The target was the protein component of ribonuclease P from Katanobacteria: MLPRQYRLTDDYDYRRVRRLGKIYQTPFFIISFAPSKDPKSIRFGFIVSKKIDKRAVIRNRVTRLMREMVSLSINNIPLGFDFVFIAKARMLNADLSLIKSAFSSFLTSFR

The starting antibody Fv, with its heavy (H:) and light (L:) chains each numbered sequentially, was: VH: QVQLKESGPGILQPSQTLSLTCSFSGFPNSYYIMYVSWIRQPSGKGLEWLAHIDLGNKKYYNPSLKSRLKISKDTSNNQVFLKITSVDTADTATYYCVQEFYGYWGQGTSVTVSS VL: DIVLTQSPGSLAVSLGQRATISCRASESLYSLDFSFLHWYQQKPGQPPKLLIYRDDFRASGIPDRFSGSGSRTDFTLTINPVEADDVATYYCQQDKKNLWTFGAGTKLEIK

Predicted complex (target, then binder):
């Protein structure tokens, strides 16, 4: 479960990160990320398109899975960035261990 | 105030190695040096991309110049470096470093390769 | 290598009129639902300045008279109305596949 302080809530911030951000691709999702104005903050947004699945229950499950992945990794994520995760179709059949492994590969790239 | 500053030799001879430094100041953390490009511009001519350093210290080079280019960084000192080996007069240009997230450019450093 | 072809090479426009600058790419600049085409302005004696990123999004502080549009391989920068301060060279740039190229530039002058 991801605390509210770590959530992107503003449409402007989603658009900023989507438009200005650099892109890292995984089999399960795309990570778009950009520096935050606050060097001590990190925030996360999640996008699950109706193109992935038209059923809201399924899209909400995918969103919760990605939030859990981030929450479990929070202490390894560098401060001062905003992140938007954009789900791919493979999220429908993904489990937490697979997506956490993909996210760990991304985080290692900051080292 | 965020700033990038290029520094280099000014003038060098053909066949020497050009060494350039991009120094960062006013950035909130060292993660800003993870997306940096080097670009050059001969006087009165267009922009030519040389190299960029990406996430995870991944390095990309202009394919036509790749054998002569080396990009590197020093996160401790907030610096990014570019080396160009075996220079000739065609390497005479203004050299810029660019922070790619916000499109911040340095003022450039002039390099002349004199015969 | 992705080649960017700008046209015209130079352009003289009366104050208050519209300037249109074209950039054509040798392959599509869209991938993963993202555009990889950007526009730069370089005034005489200055470093280039980011004008438009991701084909149509204005950079911070750029006035509304600058706009970008395009599709796949054909992109346009429009300046309307042209002001004296717009005397500059304009470059398109792409960063698809992490290899950058620039167009040859278009020099804008006032008649």
């Amino acid at each position: 479960m991801l605390p509210r302080q770590y959530r992107l809530t503003d449409d402007y911030d989603y658009r900023r990160v989507r438009r200005l951000g650099k892109i890292y691709q995984t089999p399960f999702f795309i990570i778009s990320f950009a520096p935050s104005k606050d060097p001590k903050s990190i925030r996360f947004g999640f996008i699950v398109s109706k193109k992935i699945d038209k059923r809201a229950v399924i899209r909400n499950r995918v969103t919760r899975l990605m939030r859990e992945m981030v929450s479990l990794s929070i202490n390894n994520i560098p401060l001062g960035f905003d992140f938007v995760f954009i789900a791919k179709a493979r999220m429908l059949n993904a489990d937490l261990s697979l997506i956490k492994s993909a996210f760990s590969s991304f985080l290692t790239s900051f080292r | 105030q965020v700033q990038l500053k290029e520094s280099g030799p000014g003038i060098l001879q053909p066949s020497q190695t050009l060494s350039l430094t991009c120094s960062f100041s006013g950035f909130p953390n060292s993660y800003y040096i993870m997306y940096v490009s080097w670009i050059r511009q001969p006087s009165g001519k267009g922009l030519e991309w040389l190299a960029h350093i990406d996430l995870g210290n991944k390095k990309y080079y202009n394919p036509s110049l790749k054998s002569r280019l080396k990009i590197s960084k020093d996160t401790s000192n907030n610096q990014v470096f570019l080396k160009i080996t075996s220079v000739d007069t065609a390497d005479t240009a203004t050299y810029y470093c660019v922070q790619e997230f916000y499109g911040y450019w340095g003022q450039g450093t002039s390099v002349t390769v004199s015969s | 290598d992705i080649v960017l072809t700008q046209s015209p090479g130079s352009l003289a426009v009366s104050l208050g009129q519209r300037a249109t600058i074209s950039c054509r790419a040798s392959e599509s600049l869209y991938s993963l639902d993202f555009s990889f085409l950007h526009w730069y302005q370089q005034k005489p004696g200055q470093p280039p300045k980011l004008l438009i990123y991701r084909d149509d999004f204005r950079a911070s502080g750029i006035p509304d008279r600058f706009s970008g549009s395009g599709s796949r391989t054909d992109f346009t920068l429009t300046i309307n109305p042209v002001e004296a301060d717009d005397v500059a060279t304009y470059y398109c740039q792409q960063d698809k596949k992490n290899l950058w190229t620039f167009g040859a530039g278009t020099k804008l002058e006032i008649k």

All structures and binding outcomes here were predicted by computer, and none was measured.

## Round 1: H:Tyr32, H:Phe101 and L:Phe57

Replacing H:Tyr32 to Gln, H:Phe101 to Asn and L:Phe57 to Leu was predicted to weaken binding greatly, so the starting design remained the reference, the best so far. H:Phe101 had nestled among target Lys22, Phe33, Ala34, Pro35 and Phe81, while H:Tyr32 touched Pro35 and L:Phe57 touched Arg19. The variant could not be placed reliably. A small, polar asparagine probably suited that largely hydrophobic patch poorly, although all three positions had lost a ring.

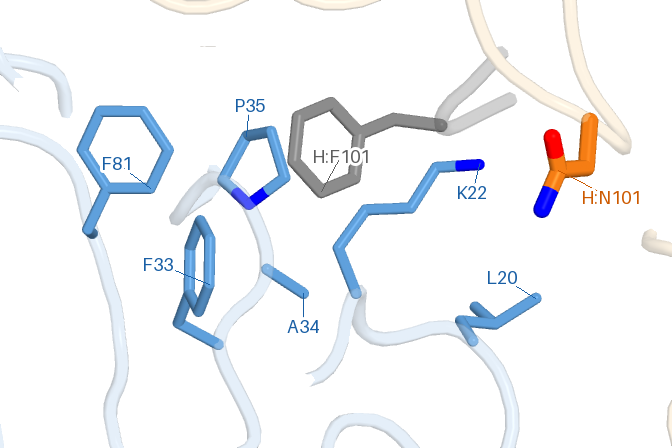
H:Phe101 to Asn is overlaid on the earlier pose near target Phe33, Pro35 and Phe81, with the old side chain gray, the new one orange and target residues blue. Only one of the repeated predictions is pictured each time, with dashes for its possible hydrogen bonds; the text goes by what most predictions agree on, which may be fewer bonds.

## Round 2: H:Tyr31 and L:Asp56

The calculation disfavored H:Tyr31 to Phe with L:Asp56 to Thr, and the pair was dropped. Phenylalanine kept the tyrosine's packing against target Pro78, Phe81 and Phe110. Neutral threonine, however, gave up the aspartate's salt bridge to target Arg19. That was the visible loss, though it was not tested apart from the missing tyrosine hydroxyl.

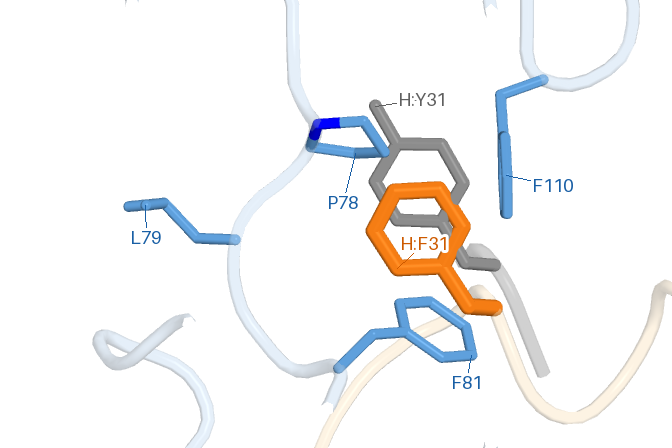
H:Tyr31 to Phe is shown beside target Pro78, Phe81 and Phe110.

## Round 3: H:Asn29, H:Tyr32 and H:Tyr35

H:Asn29 to Arg, H:Tyr32 to Arg and H:Tyr35 to Phe were together predicted to strengthen binding, giving a new reference. The asparagine had only grazed target Leu79 and Gly80, whereas the longer arginine lay against Leu79 and hydrogen-bonded to its backbone. H:Phe35 still met target Lys22 and Phe33, and H:Arg32 lost the contact with Pro35. The new backbone bond may have outweighed that loss.

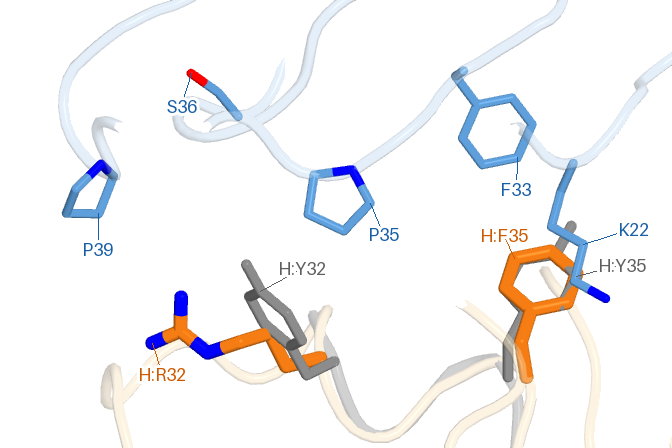
H:Tyr35 to Phe and H:Tyr32 to Arg appear with target Lys22, Phe33 and Pro35.

## Round 4: H:Leu55 and L:Ser35

Combining H:Leu55 to His with L:Ser35 to Asn was strongly disfavored, and the reference stood. The leucine had rested against target Phe33, Phe106, Ser109 and Phe110, while the serine had no lasting contact. Histidine brought a polar ring to a mostly aromatic surface, but without a dependable model of the complex, neither replacement could be blamed.

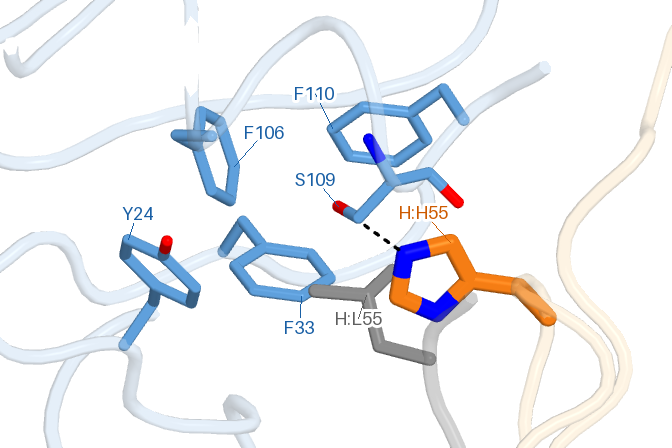
H:Leu55 to His is shown among target Phe33, Phe106, Ser109 and Phe110.

## Round 5: H:Arg32, H:Leu55 and L:Phe36

With H:Arg32 to Tyr, H:Leu55 to His and L:Phe36 to Tyr, predicted binding weakened sharply, and the set was discarded. H:Arg32 had held no steady contact, and L:Phe36 had leaned on target Ile23, where an added hydroxyl might have been awkward. Again no trustworthy pose emerged. This variant shared its histidine with the previous one, but neither tested it alone.

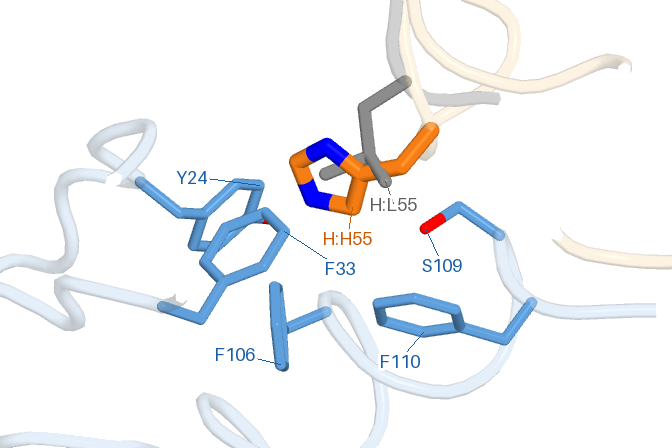
H:Leu55 to His is drawn with target Tyr24, Phe33, Ser109 and Phe110.

## Round 6: H:Leu55 and L:Ala59

The pairing of H:Leu55 to His with L:Ala59 to Leu was favored by the calculation and became the reference. The histidine stayed against target Ser109 and Phe110 and added a hydrogen bond to Ser109, which leucine's side chain could not make. L:Leu59 reached target Leu20, a hydrophobic contact the short alanine had lacked. Elsewhere, H:Met34 picked up target Phe81. Histidine was evidently acceptable at H:55, so its earlier results probably depended on the accompanying replacements.

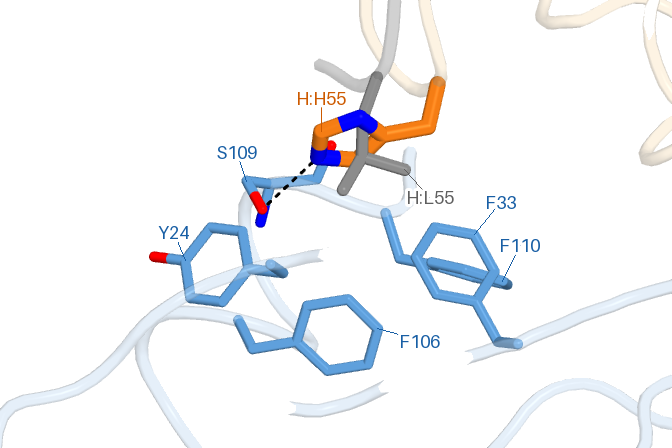
H:Leu55 to His appears next to target Phe106, Ser109 and Phe110.

## Round 7: L:Arg54 and L:Asp95

L:Arg54 to Lys plus L:Asp95 to Trp was predicted to weaken binding severely and was not kept. The arginine had hydrogen-bonded with target Arg19 and the backbone of Gly21 while lying against Ile23. The aspartate had formed a salt bridge with target Lys22. Lysine lacks arginine's broad, flat bonding group, and tryptophan swaps charge for bulk. Either could explain why the variant found no convincing pose.

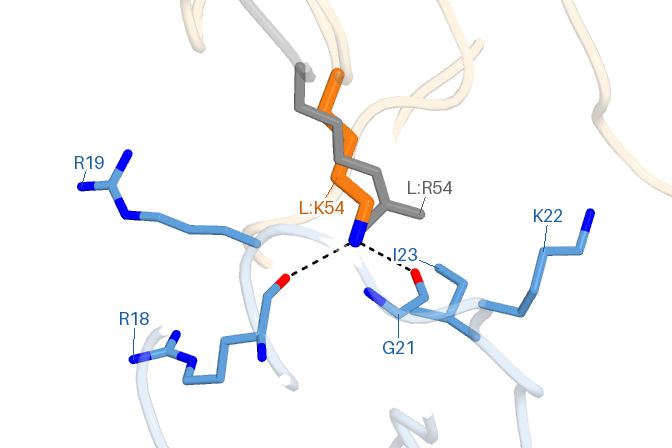
L:Arg54 to Lys is shown by target Arg19, Gly21 and Ile23.

## Round 8: H:Arg32, H:Glu100 and L:Tyr53

The calculation strongly disfavored H:Arg32 to Tyr, H:Glu100 to Leu and L:Tyr53 to His, leaving the reference unchanged. H:Tyr32 regained target Pro35, and L:His53 kept touching Leu20 while trading packing on Arg19 for a hydrogen bond to its backbone. H:Leu100, though, lost the glutamate's salt bridge to target Lys22 and made no contact in return. Removing that lysine's acidic partner seemed the likeliest cost.

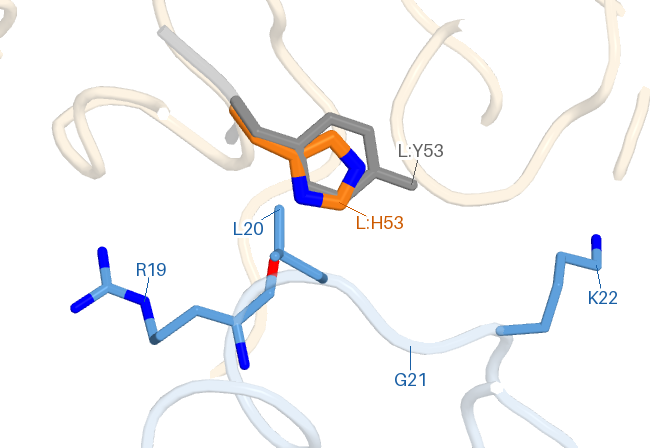
L:Tyr53 to His is drawn beside target Arg19 and Leu20.

## Round 9: H:Met34 and H:His55

A large drop in predicted binding followed H:Met34 to Ile and H:His55 to Phe, and both were set aside. The methionine had fitted against target Phe81 and Phe110, and the histidine had bonded to Ser109. No reliable complex was obtained. Branched isoleucine may have fitted less well than flexible methionine, while phenylalanine was bulkier than either residue accepted at H:55.

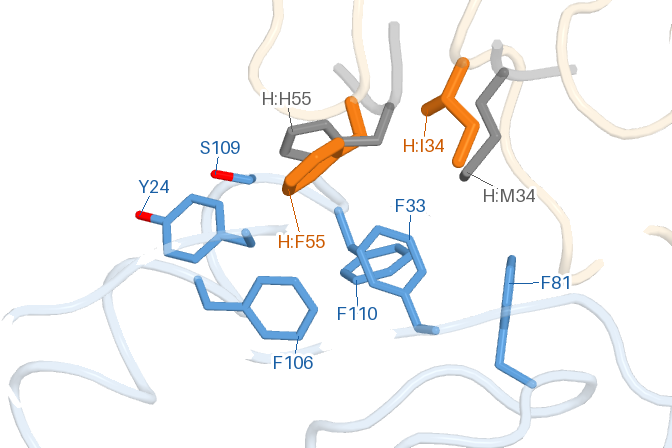
H:His55 to Phe and H:Met34 to Ile are shown with target Phe81, Ser109 and Phe110.

## Round 10: L:Phe36 and L:Phe57

L:Phe36 to Leu with L:Phe57 to Trp was predicted to weaken binding, so the reference stayed. The larger tryptophan kept target Arg19 and Leu20 and spread onto Tyr12, Arg15 and Arg16. L:Leu36 lost a faint touch on target Ile23. Neighbors shifted too: L:Asp33 gained a salt bridge to target Arg18, while L:Leu32 left Gln25 and L:Phe34 left Ile30. These mixed changes did not clearly explain the result.

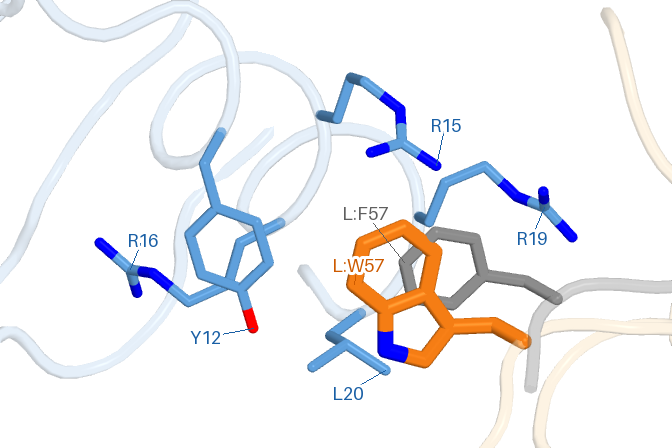
L:Phe57 to Trp appears against target Tyr12, Arg15, Arg16, Arg19 and Leu20.

## Round 11: H:Tyr31 and H:Tyr102

H:Tyr31 to Phe and H:Tyr102 to Asp were heavily disfavored and went no further. H:Tyr31 had touched target Phe81. H:Tyr102 had hydrogen-bonded to target Arg16 and the Pro35 backbone while covering Leu20 and Pro35. The variant's placement was uncertain, but aspartate, despite a charge that suits arginine, was probably too short and polar to fill the tyrosine's role.

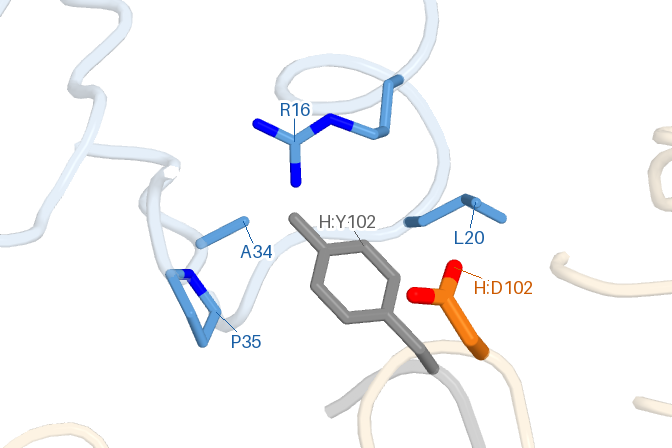
H:Tyr102 to Asp is shown near target Arg16, Leu20 and Pro35.

## Round 12: H:Arg32, L:Ser35 and L:Asp56

Predicted binding strengthened with H:Arg32 to Tyr, L:Ser35 to Asn and L:Asp56 to Ile, and this variant became the reference. None of the new side chains held a steady target contact. The L:Asp56 salt bridge to target Arg19 disappeared, as did the packing of L:Phe57 on Leu20. The contacts did not account for the gain, but the salt bridge was evidently dispensable here, which weakened it as an explanation for round 2.

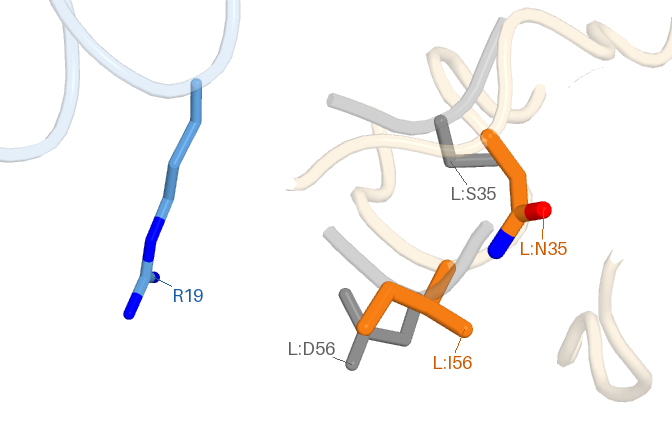
L:Asp56 to Ile and L:Ser35 to Asn are drawn with target Arg19.

## Round 13: H:Ser30 and L:Phe57

Introducing H:Ser30 to Tyr and L:Phe57 to Ile was predicted to weaken binding greatly, and neither was retained. The serine had hydrogen-bonded to the backbone of target Leu79, whereas the bulky tyrosine found no stable contact. L:Ile57 still touched target Arg19, though without a flat ring to lay against it. H:His55 also lost its packing on target Phe33, and H:Glu100 on Lys22, suggesting a wider loosening.

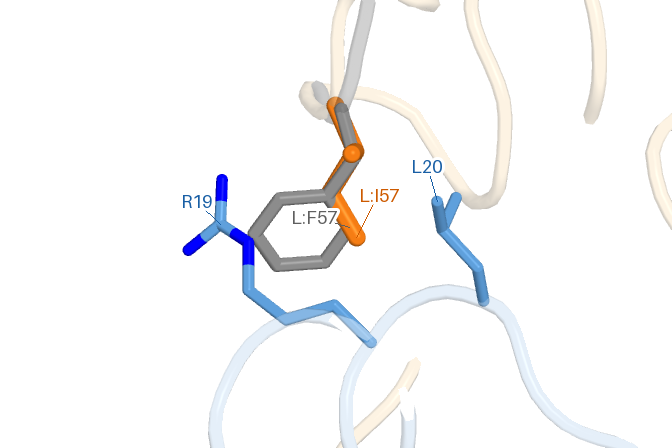
L:Phe57 to Ile is shown beside target Arg19 and Leu20.

## Round 14: H:Tyr102, L:Leu32 and L:Phe57

The calculation came down strongly against H:Tyr102 to His, L:Leu32 to Pro and L:Phe57 to Tyr, so the reference held. No credible pose resulted. Histidine may have been too short to span target Arg16, Leu20 and Pro35 as tyrosine had. Proline could have bent the loop where L:Leu32 brushed target Ile23, Gln25 and Ile30, while the change beside Arg19, at L:57, added only a hydroxyl.

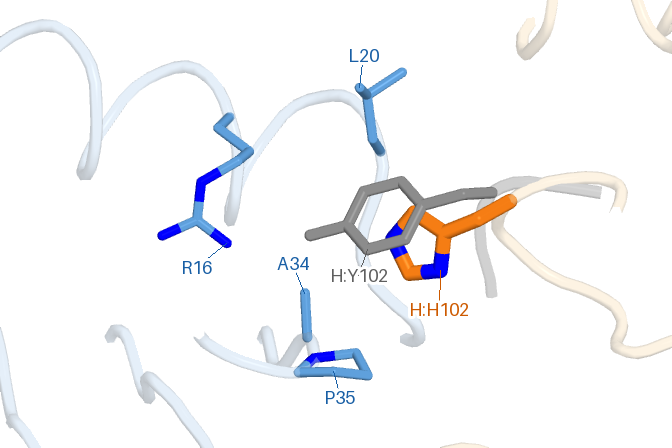
H:Tyr102 to His is overlaid on the earlier pose with target Arg16, Leu20 and Pro35.

## Round 15: H:His55, H:Phe101 and L:Leu32

H:His55 to Ser, H:Phe101 to Gln and L:Leu32 to Asn gave much weaker predicted binding and were abandoned. Both heavy-chain rings had lain against target Phe33, with the histidine also reaching Tyr24, Phe106, Ser109 and Phe110. The leucine had made only glancing contacts. The variant could not be positioned with confidence, plausibly because smaller polar side chains left the aromatic surface poorly covered.

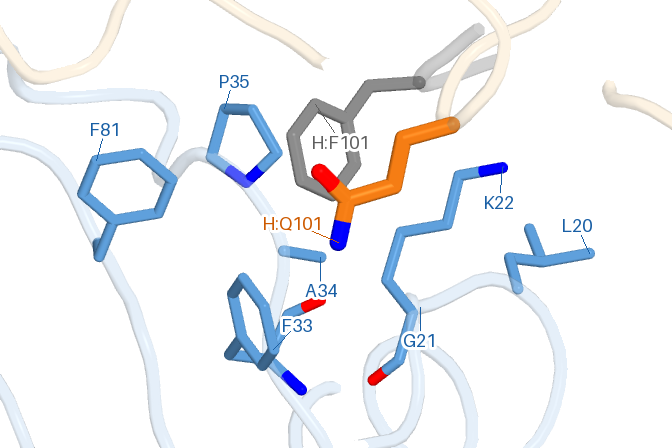
H:Phe101 to Gln is superimposed on the earlier pose near target Phe33, Pro35 and Phe81.

## Round 16: H:Tyr31, H:Met34 and H:Glu100

The set of H:Tyr31 to Phe, H:Met34 to Arg and H:Glu100 to His was strongly disfavored, and the reference remained. H:Tyr31 had touched target Pro35 and Phe81. No dependable pose was found, but arginine would have brought a charge to where methionine met target Phe81 and Phe110, and histidine could not replace the glutamate's salt bridge with Lys22.

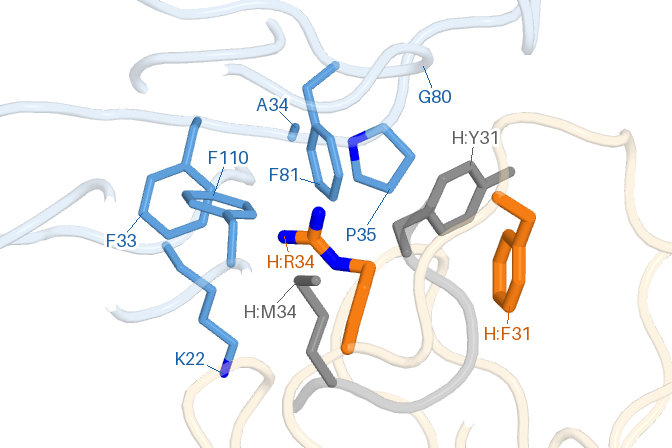
H:Met34 to Arg and H:Tyr31 to Phe are overlaid on the earlier pose beside target Pro35, Phe81 and Phe110.

## Round 17: H:Ser30 and H:Phe101

Binding was predicted to weaken markedly with H:Ser30 to Met and H:Phe101 to Arg, and the pair was dropped. The complex could not be modelled reliably. Methionine lacked the hydroxyl available for bonding to target Leu79, and arginine put a positive charge near target Lys22 and the hydrophobic Phe33 and Phe81. Like asparagine and glutamine, it probably substituted poorly for the H:101 ring, though none was tested alone.

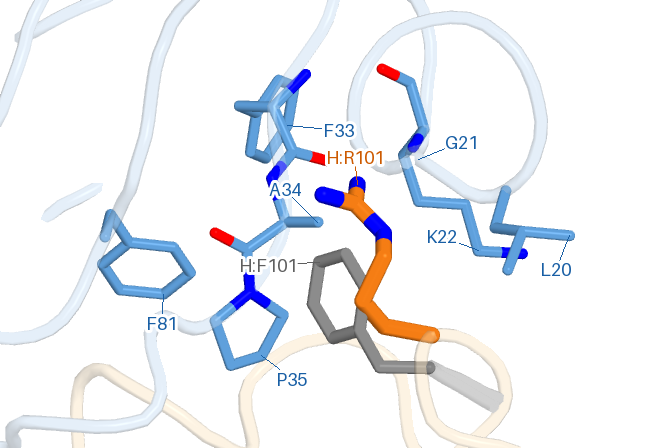
H:Phe101 to Arg is laid onto the earlier pose among target Lys22, Phe33 and Phe81.

## Round 18: L:Tyr53 and L:Ile56

The calculation favored L:Tyr53 to Asn with L:Ile56 to Asp, and both were kept. At framework position L:53, asparagine exchanged packing on target Arg19 for a hydrogen bond to its backbone while still touching Leu20. L:Asp56 restored the salt bridge to the same arginine. Farther away, H:Arg29 gained bonds to the backbones of target Ser36 and Gly80. The paired polar contacts at Arg19 plausibly helped, although their shares could not be separated.

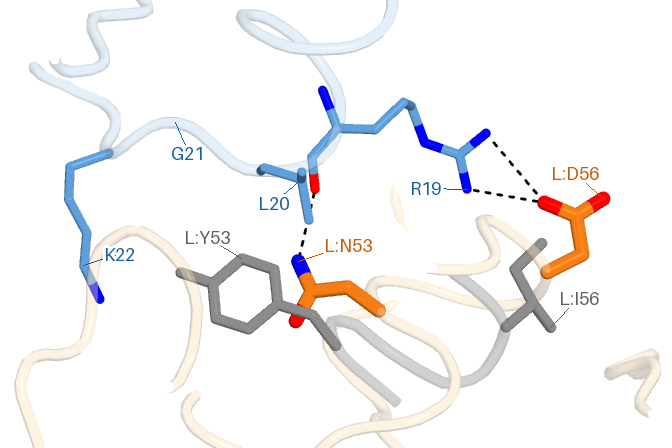
L:Tyr53 to Asn and L:Ile56 to Asp are shown with target Arg19 and Leu20.

## The final design and the target's preferences

The round 18 design was the best overall, with a confidently modelled interface and far stronger predicted binding than the start. Its net replacements were H:Asn29 to Arg, H:Tyr35 to Phe, H:Leu55 to His, L:Ser35 to Asn, L:Tyr53 to Asn and L:Ala59 to Leu.

Its sequence was: VH: QVQLKESGPGILQPSQTLSLTCSFSGFPRSYYIMFVSWIRQPSGKGLEWLAHIDHGNKKYYNPSLKSRLKISKDTSNNQVFLKITSVDTADTATYYCVQEFYGYWGQGTSVTVSS VL: DIVLTQSPGSLAVSLGQRATISCRASESLYSLDFNFLHWYQQKPGQPPKLLINRDDFRLSGIPDRFSGSGSRTDFTLTINPVEADDVATYYCQQDKKNLWTFGAGTKLEIK

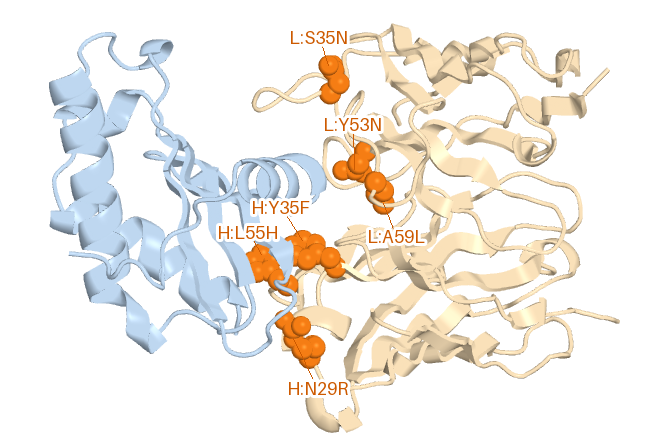
The whole final complex shows the target in pale blue, the binder in pale orange and side chains that differ from the start as orange spheres.

Because replacements always came in groups, preferences at single positions remained inferences. The predictions favored covering target Phe33, Pro35, Phe81 and Phe110 with aromatic rings at H:31, H:35 and H:101 and a flexible methionine at H:34. Around that core, they favored H:Tyr102 spanning target Arg16 and Pro35, H:His55 bonding to Ser109, an acid at H:100 for Lys22, and H:Arg29 and a small H:Ser30 near the target's backbone.

On the light chain, they favored L:Asn53 and L:Arg54 bonding to the target backbone around Arg19, with L:Phe57 against that arginine and L:Leu59 against Leu20. An acid at L:56 suited Arg19 but was not essential. The combinations to avoid were those that put polar or charged side chains at H:34 or H:101, shortened H:Tyr102, enlarged H:Ser30 or removed an acidic partner of target Lys22.